# Side-chain requirements of a minibinder against a TauD/TfdA family dioxygenase

The site considered here, on a TauD/TfdA family dioxygenase, posed a problem of mixed chemistry. Aliphatic and aromatic side chains lay among hydroxyl groups, charges and loop backbone, so a binder had to cover nonpolar surface while compensating polar groups for the water it displaced. All structures and binding effects described below were inferred by computation, and none was measured.

The target sequence was: MLKVLEPLIAAALETGWATGFGSISDVRIEAMRLGLTEVANRHGNPTMTTLRPVSPKEANPNSLSAQYGRDAQPLHTDGAHLKDPPDLVVLACDDVNLTPTRLWVRKEGRVRYSAPQHVCHGVFLVQNGKESFYSTAYTKGRYRYDPGCMTPCDARSRETVKFFSDAMGRSAEHFWDVAGKLLVIDNRQALHARASASDDPQRTLHRISFHLKGEGK

The starting minibinder, of 93 residues, was: GATMKNDFIEVPLKVVKAKKNGILEFVVSIELIETDKKLGIATPVNKDVLVAKTPKEILKKSKKWLEDNKVPKKDIKEVIKLVKEELKEVLAQ

Predicted complex (target, then binder):
């Protein structure tokens, strides 16, 4: 039995993200054996989604694609609108494509707080339909950041927006240059973004997200 | 923002005046950190975002949060003083 996901999770937890090979179907089977819980983007929705470049009008109203269309997306964490966002995000391609995924982890040395003060204390209003709530962009050992659903409420949160905008220039590129590639992202420590897909209308990725065993609430 | 700090704990905080659905609210982002000065270690203990509609209520919630987190009474008084100072600042804006 091929065990692809488990070593990728271990590497992603260590460094922020890891790359391997396999199908989304195999990922789901292995995740079940590992005791991981699949996370839906919205209650009642499928937990696995297929991502394609779309225009703002074609996009779901509360998505980054509604704001950015086929243009480059900003750095974000998935599920920022959820009270309990997923711990892991897995992206998979069947076929190669031309649009990389950008990835950022904080590489500065140890700091007294696990993120800069403005990131820890800048207040955002998080839109989650009728149940909006306030949050900072770093809390309880993880990032929460998505400019599509998080509106800054103060000067420190506006500094946080700038902090992540600047971080894009220091992000790594993950290329979808081999068929059957997997990308496992630790959604708590790493932010990610789709590069511009204006020249890649056929781009397709599969996404599935998980809570880690014994870490969900 | 402000931080109450001594040999044993740090309490960073920020007070924000914000709107949600047209309603003015006061928001306190607050964290409790235990420190070991000899080892140079700071360990986050708890963090929260507190919300209320009036300055009086947000002060009450901040005090209760500190009590629930077993912050010594002397240190609670210092933290509440900082919250009051931050509230004065945001009310003047």
């Amino acid at each position: 039995m091929l065990k692809v996901l488990e070593p990728l999770i271990a590497a992603a937890l260590e460094t922020g993200w890891a790359t391997g090979f396999g199908s989304i179907s195999d990922v789901r089977i292995e995740a079940m054996r590992l005791g991981l819980t699949e996370v839906a983007n919205r209650h009642g929705n499928p937990t696995m989604t297929t991502l394609r470049p779309v225009s703002p009008k074609e996009a779901n109203p509360n998505s980054l694609s509604a704001q950015y269309g086929r243009d480059a997306q900003p750095l974000h964490t998935d599920g920022a609108h959820l009270k309990d966002p997923p711990d892991l995000v897995v992206l998979a391609c069947d076929d190669v494509n031309l649009t990389p995924t950008r990835l950022w982890v904080r590489k500065e040395g140890r700091v007294r707080y696990s993120a800069p003060q403005h990131v820890c204390h800048g207040v955002f209003l998080v839109q989650n339909g009728k149940e909006s709530f306030y949050s900072t962009a770093y809390t309880k050992g993880r990032y929460r950041y998505d400019p599509g659903c998080m509106t800054p409420c103060d000067a420190r949160s506006r500094e946080t927006v700038k902090f992540f905008s600047d971080a894009m220039g220091r992000s790594a590129e993950h290329f979808w240059d081999v068929a059957g590639k997997l990308l496992v992202i630790d959604n708590r420590q790493a932010l990610h973004a789709r590069a511009s897909a204006s020249d890649d209308p056929q781009r397709t990725l599969h996404r599935i997200s998980f809570h880690l065993k014994g870490e969900g609430k | 923002g402000a931080t109450m700090k001594n040999d044993f704990i740090e309490v960073p905080l920020k007070v924000v005046k914000a709107k949600k659905n047209g309603i003015l609210e006061f928001v306190v982002s607050i964290e409790l950190i235990e420190t070991d000065k000899k080892l140079g270690i700071a360990t986050p203990v708890n963090k929260d975002v507190l919300v209320a509609k009036t300055p009086k209520e947000i002060l009450k919630k901040s005090k209760k949060w500190l009590e629930d987190n077993k912050v010594p009474k002397k240190d609670i008084k210092e933290v509440i003083k900082l919250v009051k100072e931050e509230l004065k600042e945001v009310l003047a804006q």

Each mutant was made from, and compared with, the best design so far, termed the incumbent. All substitutions were in the binder, and residues numbered above 100 belong to the target.

## 1. L13I and V16K

The predicted effect of L13I with V16K on binding was strongly negative. Both positions lay in strand 2, where Leu13 had no consistent target contact and Val16 rested against the target's Val123, Cys153 and Asp154. The mutant could not be placed reliably on the target. Burying a lysine in this partly nonpolar patch was a plausible cause, although the two substitutions were not separated.

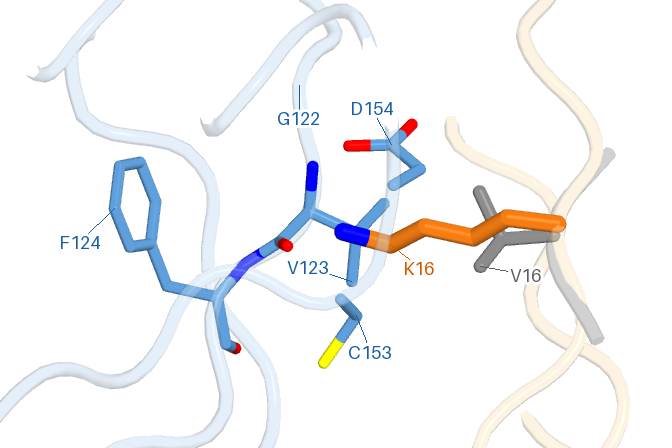
V16K overlaid on the earlier design's pose, with the old side chain in gray, the new in orange, and target residues, including Val123, Cys153 and Asp154, in blue. Only one of the repeated predictions is pictured each time, with dashes for its possible hydrogen bonds; the text goes by what most predictions agree on, which may be fewer bonds.

## 2. V16A

Versus the incumbent, the V16A mutant was predicted to be much the weaker binder. Again, no dependable bound arrangement emerged. Alanine adds no charge and merely removes valine's methyl groups, which suggested that filling the space against the target's Val123, Cys153 and Asp154 mattered in itself.

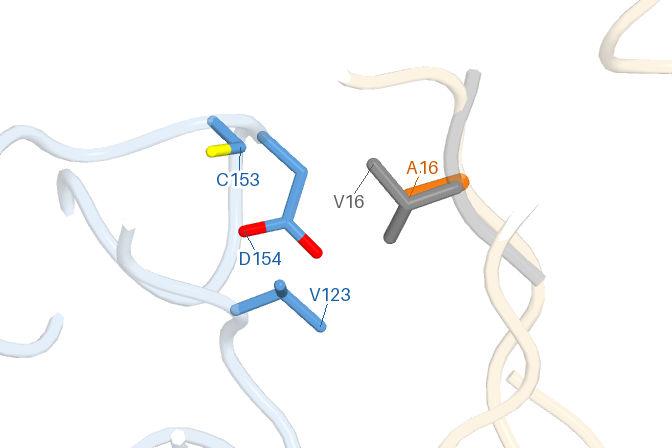
V16A overlaid on the earlier design's pose, beside target Val123, Cys153 and Asp154.

## 3. K5R and A18G

With K5R and A18G, the modelled hold of the binder on the target was essentially unchanged. In strand 1, Lys5 had sat near the like charge of the target's Arg112, whereas Arg5 found no lasting partner. In strand 2, Ala18 had packed against the target's Tyr134 and Cys153, whereas Gly18 only grazed Tyr134. Reduced repulsion and a new hydrogen bond from the backbone of the binder's Lys19 to Tyr134 may have offset the lost packing. The starting design remained the incumbent.

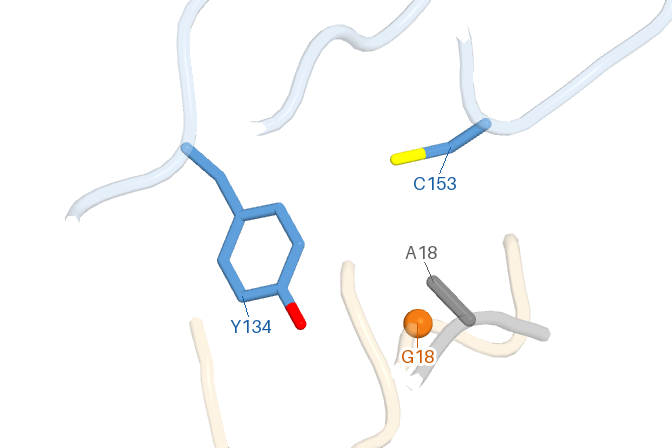
A18G with target Tyr134 and Cys153.

## 4. K20R

The computed effect of K20R on binding was strongly positive. Lys20, in strand 2, had lain against the target's Leu125, Ser132 and Tyr134. Arginine kept the packing on Leu125 and Tyr134 and hydrogen-bonded to the backbone and side chain of Ser132, while the binder's Glu25 gained packing against Tyr134. The flat guanidinium group, rich in donors, probably suited a spot where acceptors adjoined nonpolar surface. This mutant became the incumbent.

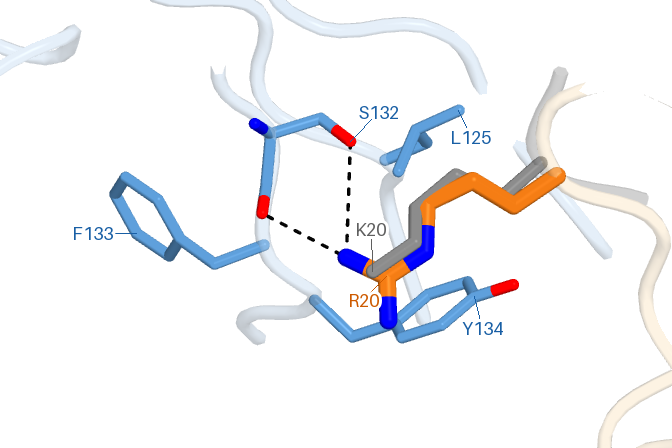
K20R with target Leu125, Ser132, Phe133 and Tyr134.

## 5. R20T

Compared with the incumbent, R20T was expected to bind far more weakly. The mutant had no well-defined position on the target, so its contacts could not be assigned. A short, branched threonine was presumably unable to lie across the target's Leu125 and Tyr134 and reach Ser132 as arginine had. Arg20 was retained.

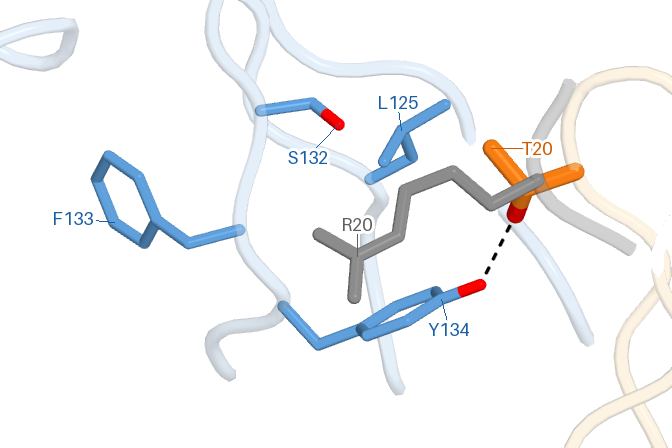
R20T with target Leu125, Ser132, Phe133 and Tyr134.

## 6. V27L

With V27L, the binder's predicted hold loosened greatly. Val27, in strand 3, had touched both Val123 and Tyr134 of the target, but leucine kept only Tyr134. Elsewhere in the binder, Glu25 lost its packing on Tyr134, Ser29 lost its hydrogen bond to His121, and Lys47 packed against Thr136 in place of Cys120. Leucine branches farther from the backbone than valine, and that shape may have disturbed the seating of the sheet.

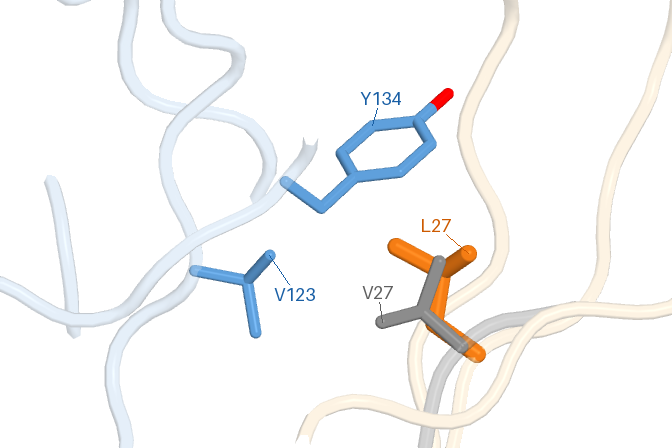
V27L with target Val123 and Tyr134.

## 7. E31K

E31K had a large negative effect on predicted binding. Glu31, in strand 3, had only brushed the target's His121, yet the mutant yielded no reliable complex. So slight a contact did not explain the loss, although charge reversal could have altered the electrostatics over a longer range.

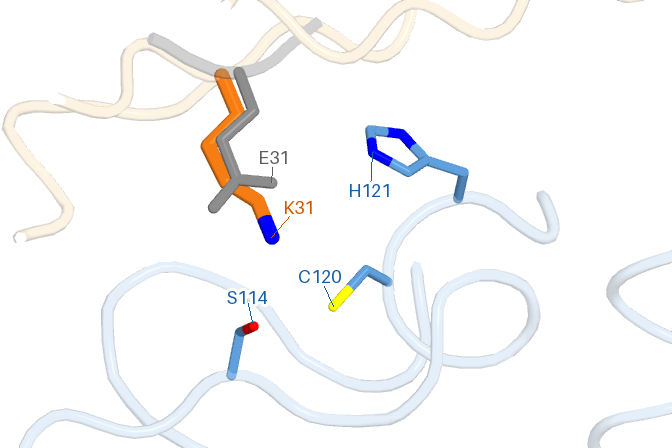
E31K overlaid on the earlier design's pose, beside target Ser114, Cys120 and His121.

## 8. I41Y

Against the incumbent, the I41Y mutant was modelled as about an equally good binder. Ile41, in strand 4, had made no persistent target contact, and tyrosine scarcely reached the target's Arg110, although the binder's neighbouring Ala42 gained packing against Arg112. The ring apparently covered too little surface to matter, and it was not carried forward.

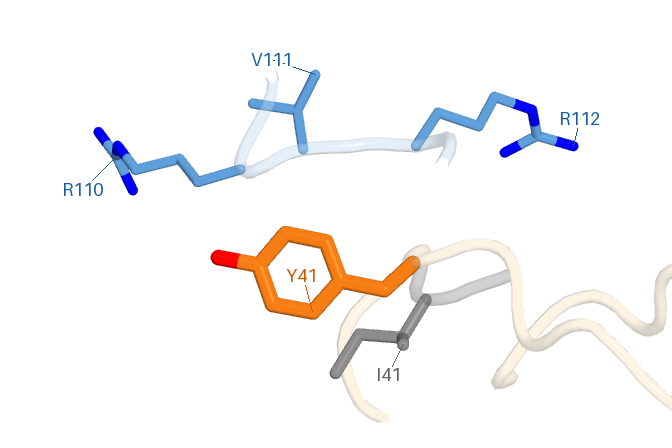
I41Y with target Arg110, Val111 and Arg112.

## 9. G1E

With G1E, the computed hold on the target loosened. Gly1, in the loop at the binder's amino terminus, had made marginal contact with the target's Arg156, and glutamate formed a salt bridge with it. The contacts therefore did not account for the decline. In general, an exposed ion pair can fail to repay the cost of shedding water and ordering a mobile chain end.

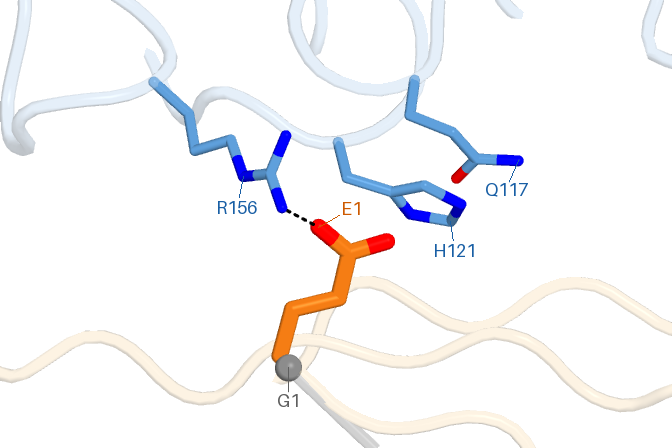
G1E with target Gln117, His121 and Arg156.

## 10. E31W

The modelled effect of E31W on binding was strongly negative. Where glutamate had skimmed the target's His121, tryptophan settled against Cys120, and the binder's Lys47 lost its own packing there. Competition for Cys120 may have contributed, but the similarly large loss with lysine pointed to a shared cause, perhaps removal of the carboxylate or poor tolerance of longer side chains.

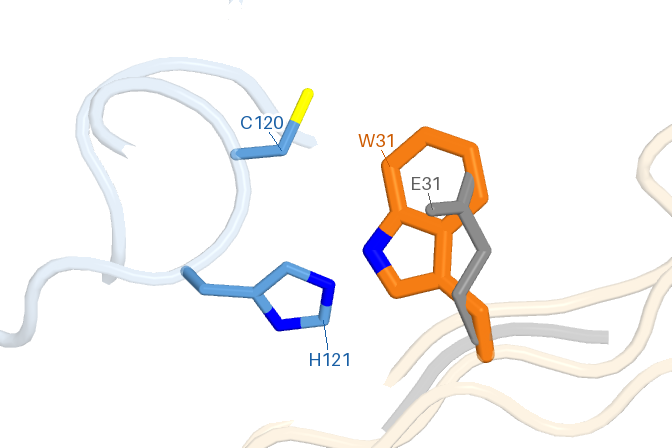
E31W with target Cys120 and His121.

## 11. A18H and K47D

Versus the incumbent, the mutant combining A18H and K47D was predicted to be the stronger binder. His18 preserved alanine's packing against the target's Tyr134 and Cys153 and added a hydrogen bond to Tyr134, although the binder's Glu25 ceased to pack on that ring.

In strand 4, Lys47 had hydrogen-bonded to the target's Thr136 and the backbone of Cys120 and Tyr138, and had packed on Cys120 and Thr139. Asp47 kept the Thr139 packing and instead hydrogen-bonded to Thr139 and, through backbone groups, to Lys140. A short acceptor plausibly suited this target loop, but neither substitution could be credited alone. Both joined Arg20 in the new incumbent.

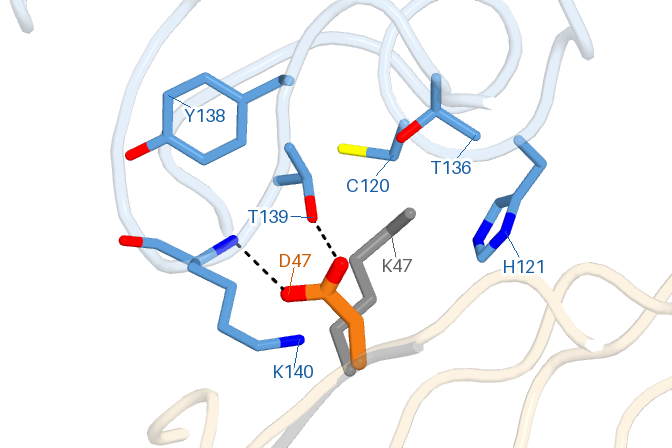
K47D with target Cys120, Thr136, Tyr138, Thr139 and Lys140.

## 12. V27M

With V27M, the binder's expected hold stayed much the same. Unlike leucine, methionine maintained contact with both Val123 and Tyr134 of the target, perhaps because an unbranched chain adapts more readily. The binder's Glu25 gained packing on Tyr134, and Lys14 met His121 while approaching the like charge of Arg156. Conversely, Pro12 left His121, Val16 left Val123, and His18 lost its hydrogen bond to Tyr134. These shifts appeared to cancel, and Val27 was kept.

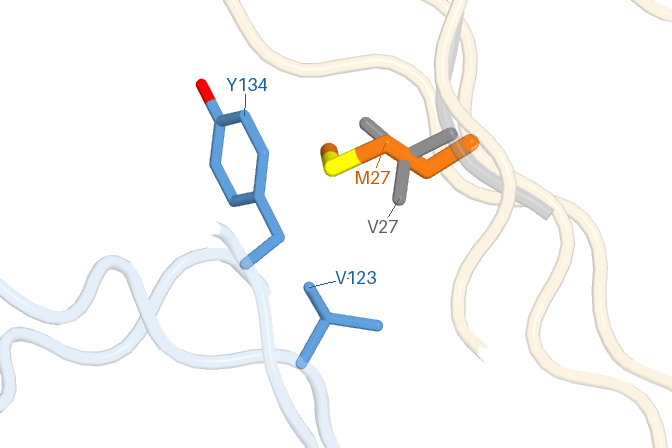
V27M with target Val123 and Tyr134.

## 13. H18L and R20G

Together, H18L and R20G had a negative effect on computed binding. Leu18 still lay against the target's Tyr134 and Cys153 but could not supply histidine's hydrogen bond. Gly20 gave up Leu125 and Ser132 and hardly reached Tyr134. The binder's Pro12, Lys14 and Val16 shifted as in the preceding mutant, and Ser29 gained packing on His121. Loss of arginine was a likely contributor, given the other mutants at position 20, but its share was not isolated.

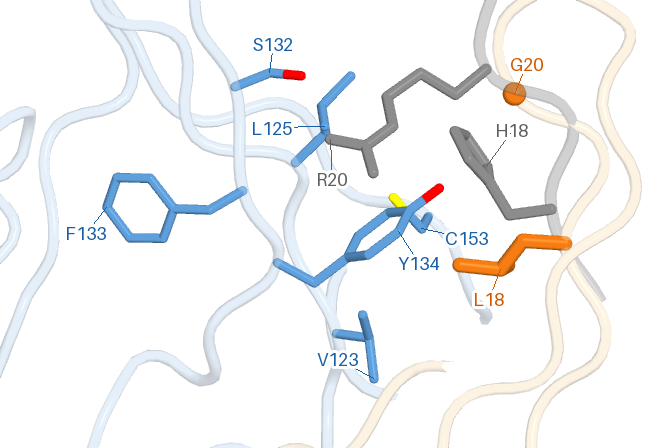
H18L and R20G with target Leu125, Ser132, Tyr134 and Cys153.

## 14. V16S and V49F

Relative to the incumbent, the mutant bearing V16S and V49F was modelled as the weaker binder. Val16 had packed on the target's Val123 and Asp154, whereas serine merely grazed Val123. In strand 4, Phe49 kept valine's contacts with Tyr134 and Ser135, extended to Val123, Thr136 and Thr139, and made a backbone hydrogen bond to Thr139.

Elsewhere in the binder, Glu10 and Pro12 gained packing on Tyr113, Lys14 replaced Pro12 against His121, and His18 lost its Tyr134 hydrogen bond and Cys153 packing. The earlier V16A result made serine the likelier liability, leaving the value of phenylalanine unresolved.

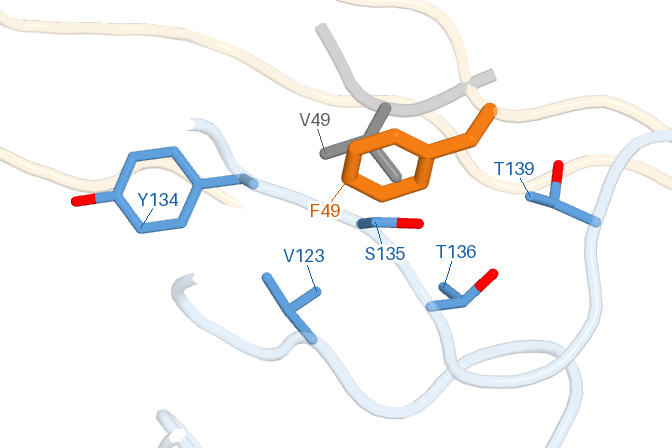
V49F with target Val123, Tyr134, Ser135, Thr136 and Thr139.

## 15. A42W

A42W left the predicted hold on the target about unchanged. Both alanine and tryptophan at this strand 4 position leaned on the target's Arg112, and the binder's Asn46 gained a hydrogen bond to Lys140. An indole can stack favorably with arginine, but here the larger side chain reached no additional partner and was not adopted.

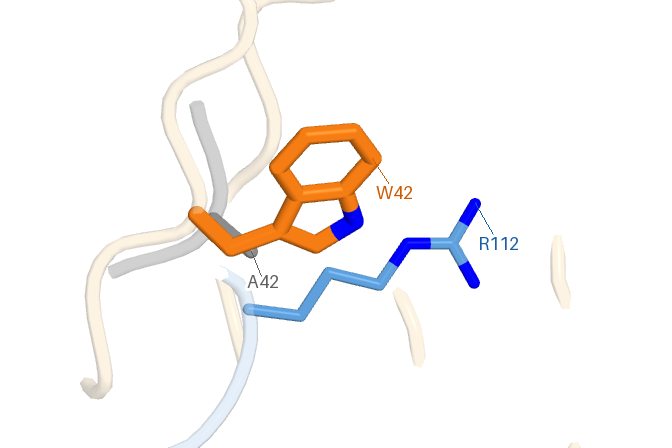
A42W with target Arg112.

## 16. K14N

The predicted effect of K14N on binding was positive. Lys14, in strand 2, had made only glancing contact with the target's Arg156. Asn14 packed against His121 and hydrogen-bonded to its backbone and to Asp154. The binder also gained packing of Val16 on Cys153, His18 on Leu125 and Glu25 on Tyr134. A compact, neutral amide probably matched these polar groups while removing a positive charge near Arg156. The substitution was kept.

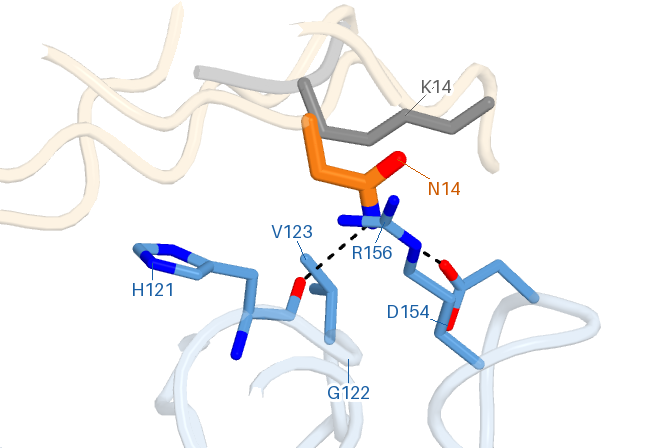
K14N with target His121, Val123, Asp154 and Arg156.

## The resulting design and the preferences of the site

The best design overall carried K14N, A18H, K20R and K47D. Its interface was modelled with confidence, and it was predicted to bind far better than the starting design.

Its sequence was: GATMKNDFIEVPLNVVKHKRNGILEFVVSIELIETDKKLGIATPVNDDVLVAKTPKEILKKSKKWLEDNKVPKKDIKEVIKLVKEELKEVLAQ

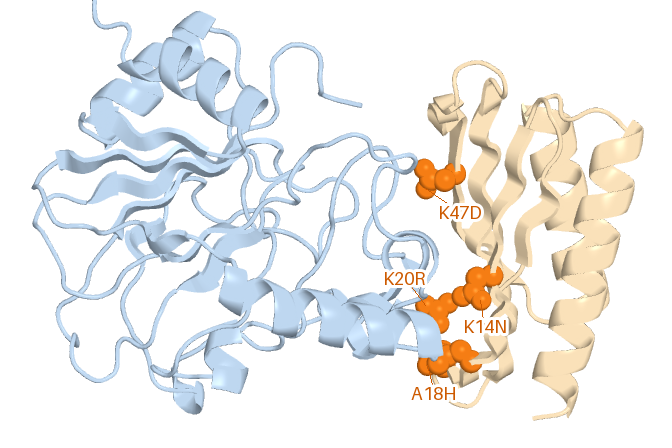
The whole final complex, with the target in pale blue, the binder in pale orange and the side chains that differ from the start as orange spheres.

The predictions favored a sheet presenting compact nonpolar side chains to the target's Val123, Tyr134 and Cys153. Valine was preferred at binder position 16 and sufficed at 27, where methionine was tolerated, while Val49 and Val51 also covered Tyr134. Around this centre, the favored residues combined packing with hydrogen bonding: above all arginine at 20, reaching the target's Ser132, and also asparagine at 14, bridging His121 and Asp154. Histidine at 18 and aspartate at 47 were supported as a pair. Glutamate was best retained at 31, where it hydrogen-bonded to the target's His121 in the final model.

Aromatic bulk at binder positions 41 and 42 brought no predicted gain. The changes the predictions argued against were shrinking or charging position 16, shortening Arg20, placing leucine at 27, placing lysine or tryptophan at 31, and putting glutamate at the amino terminus.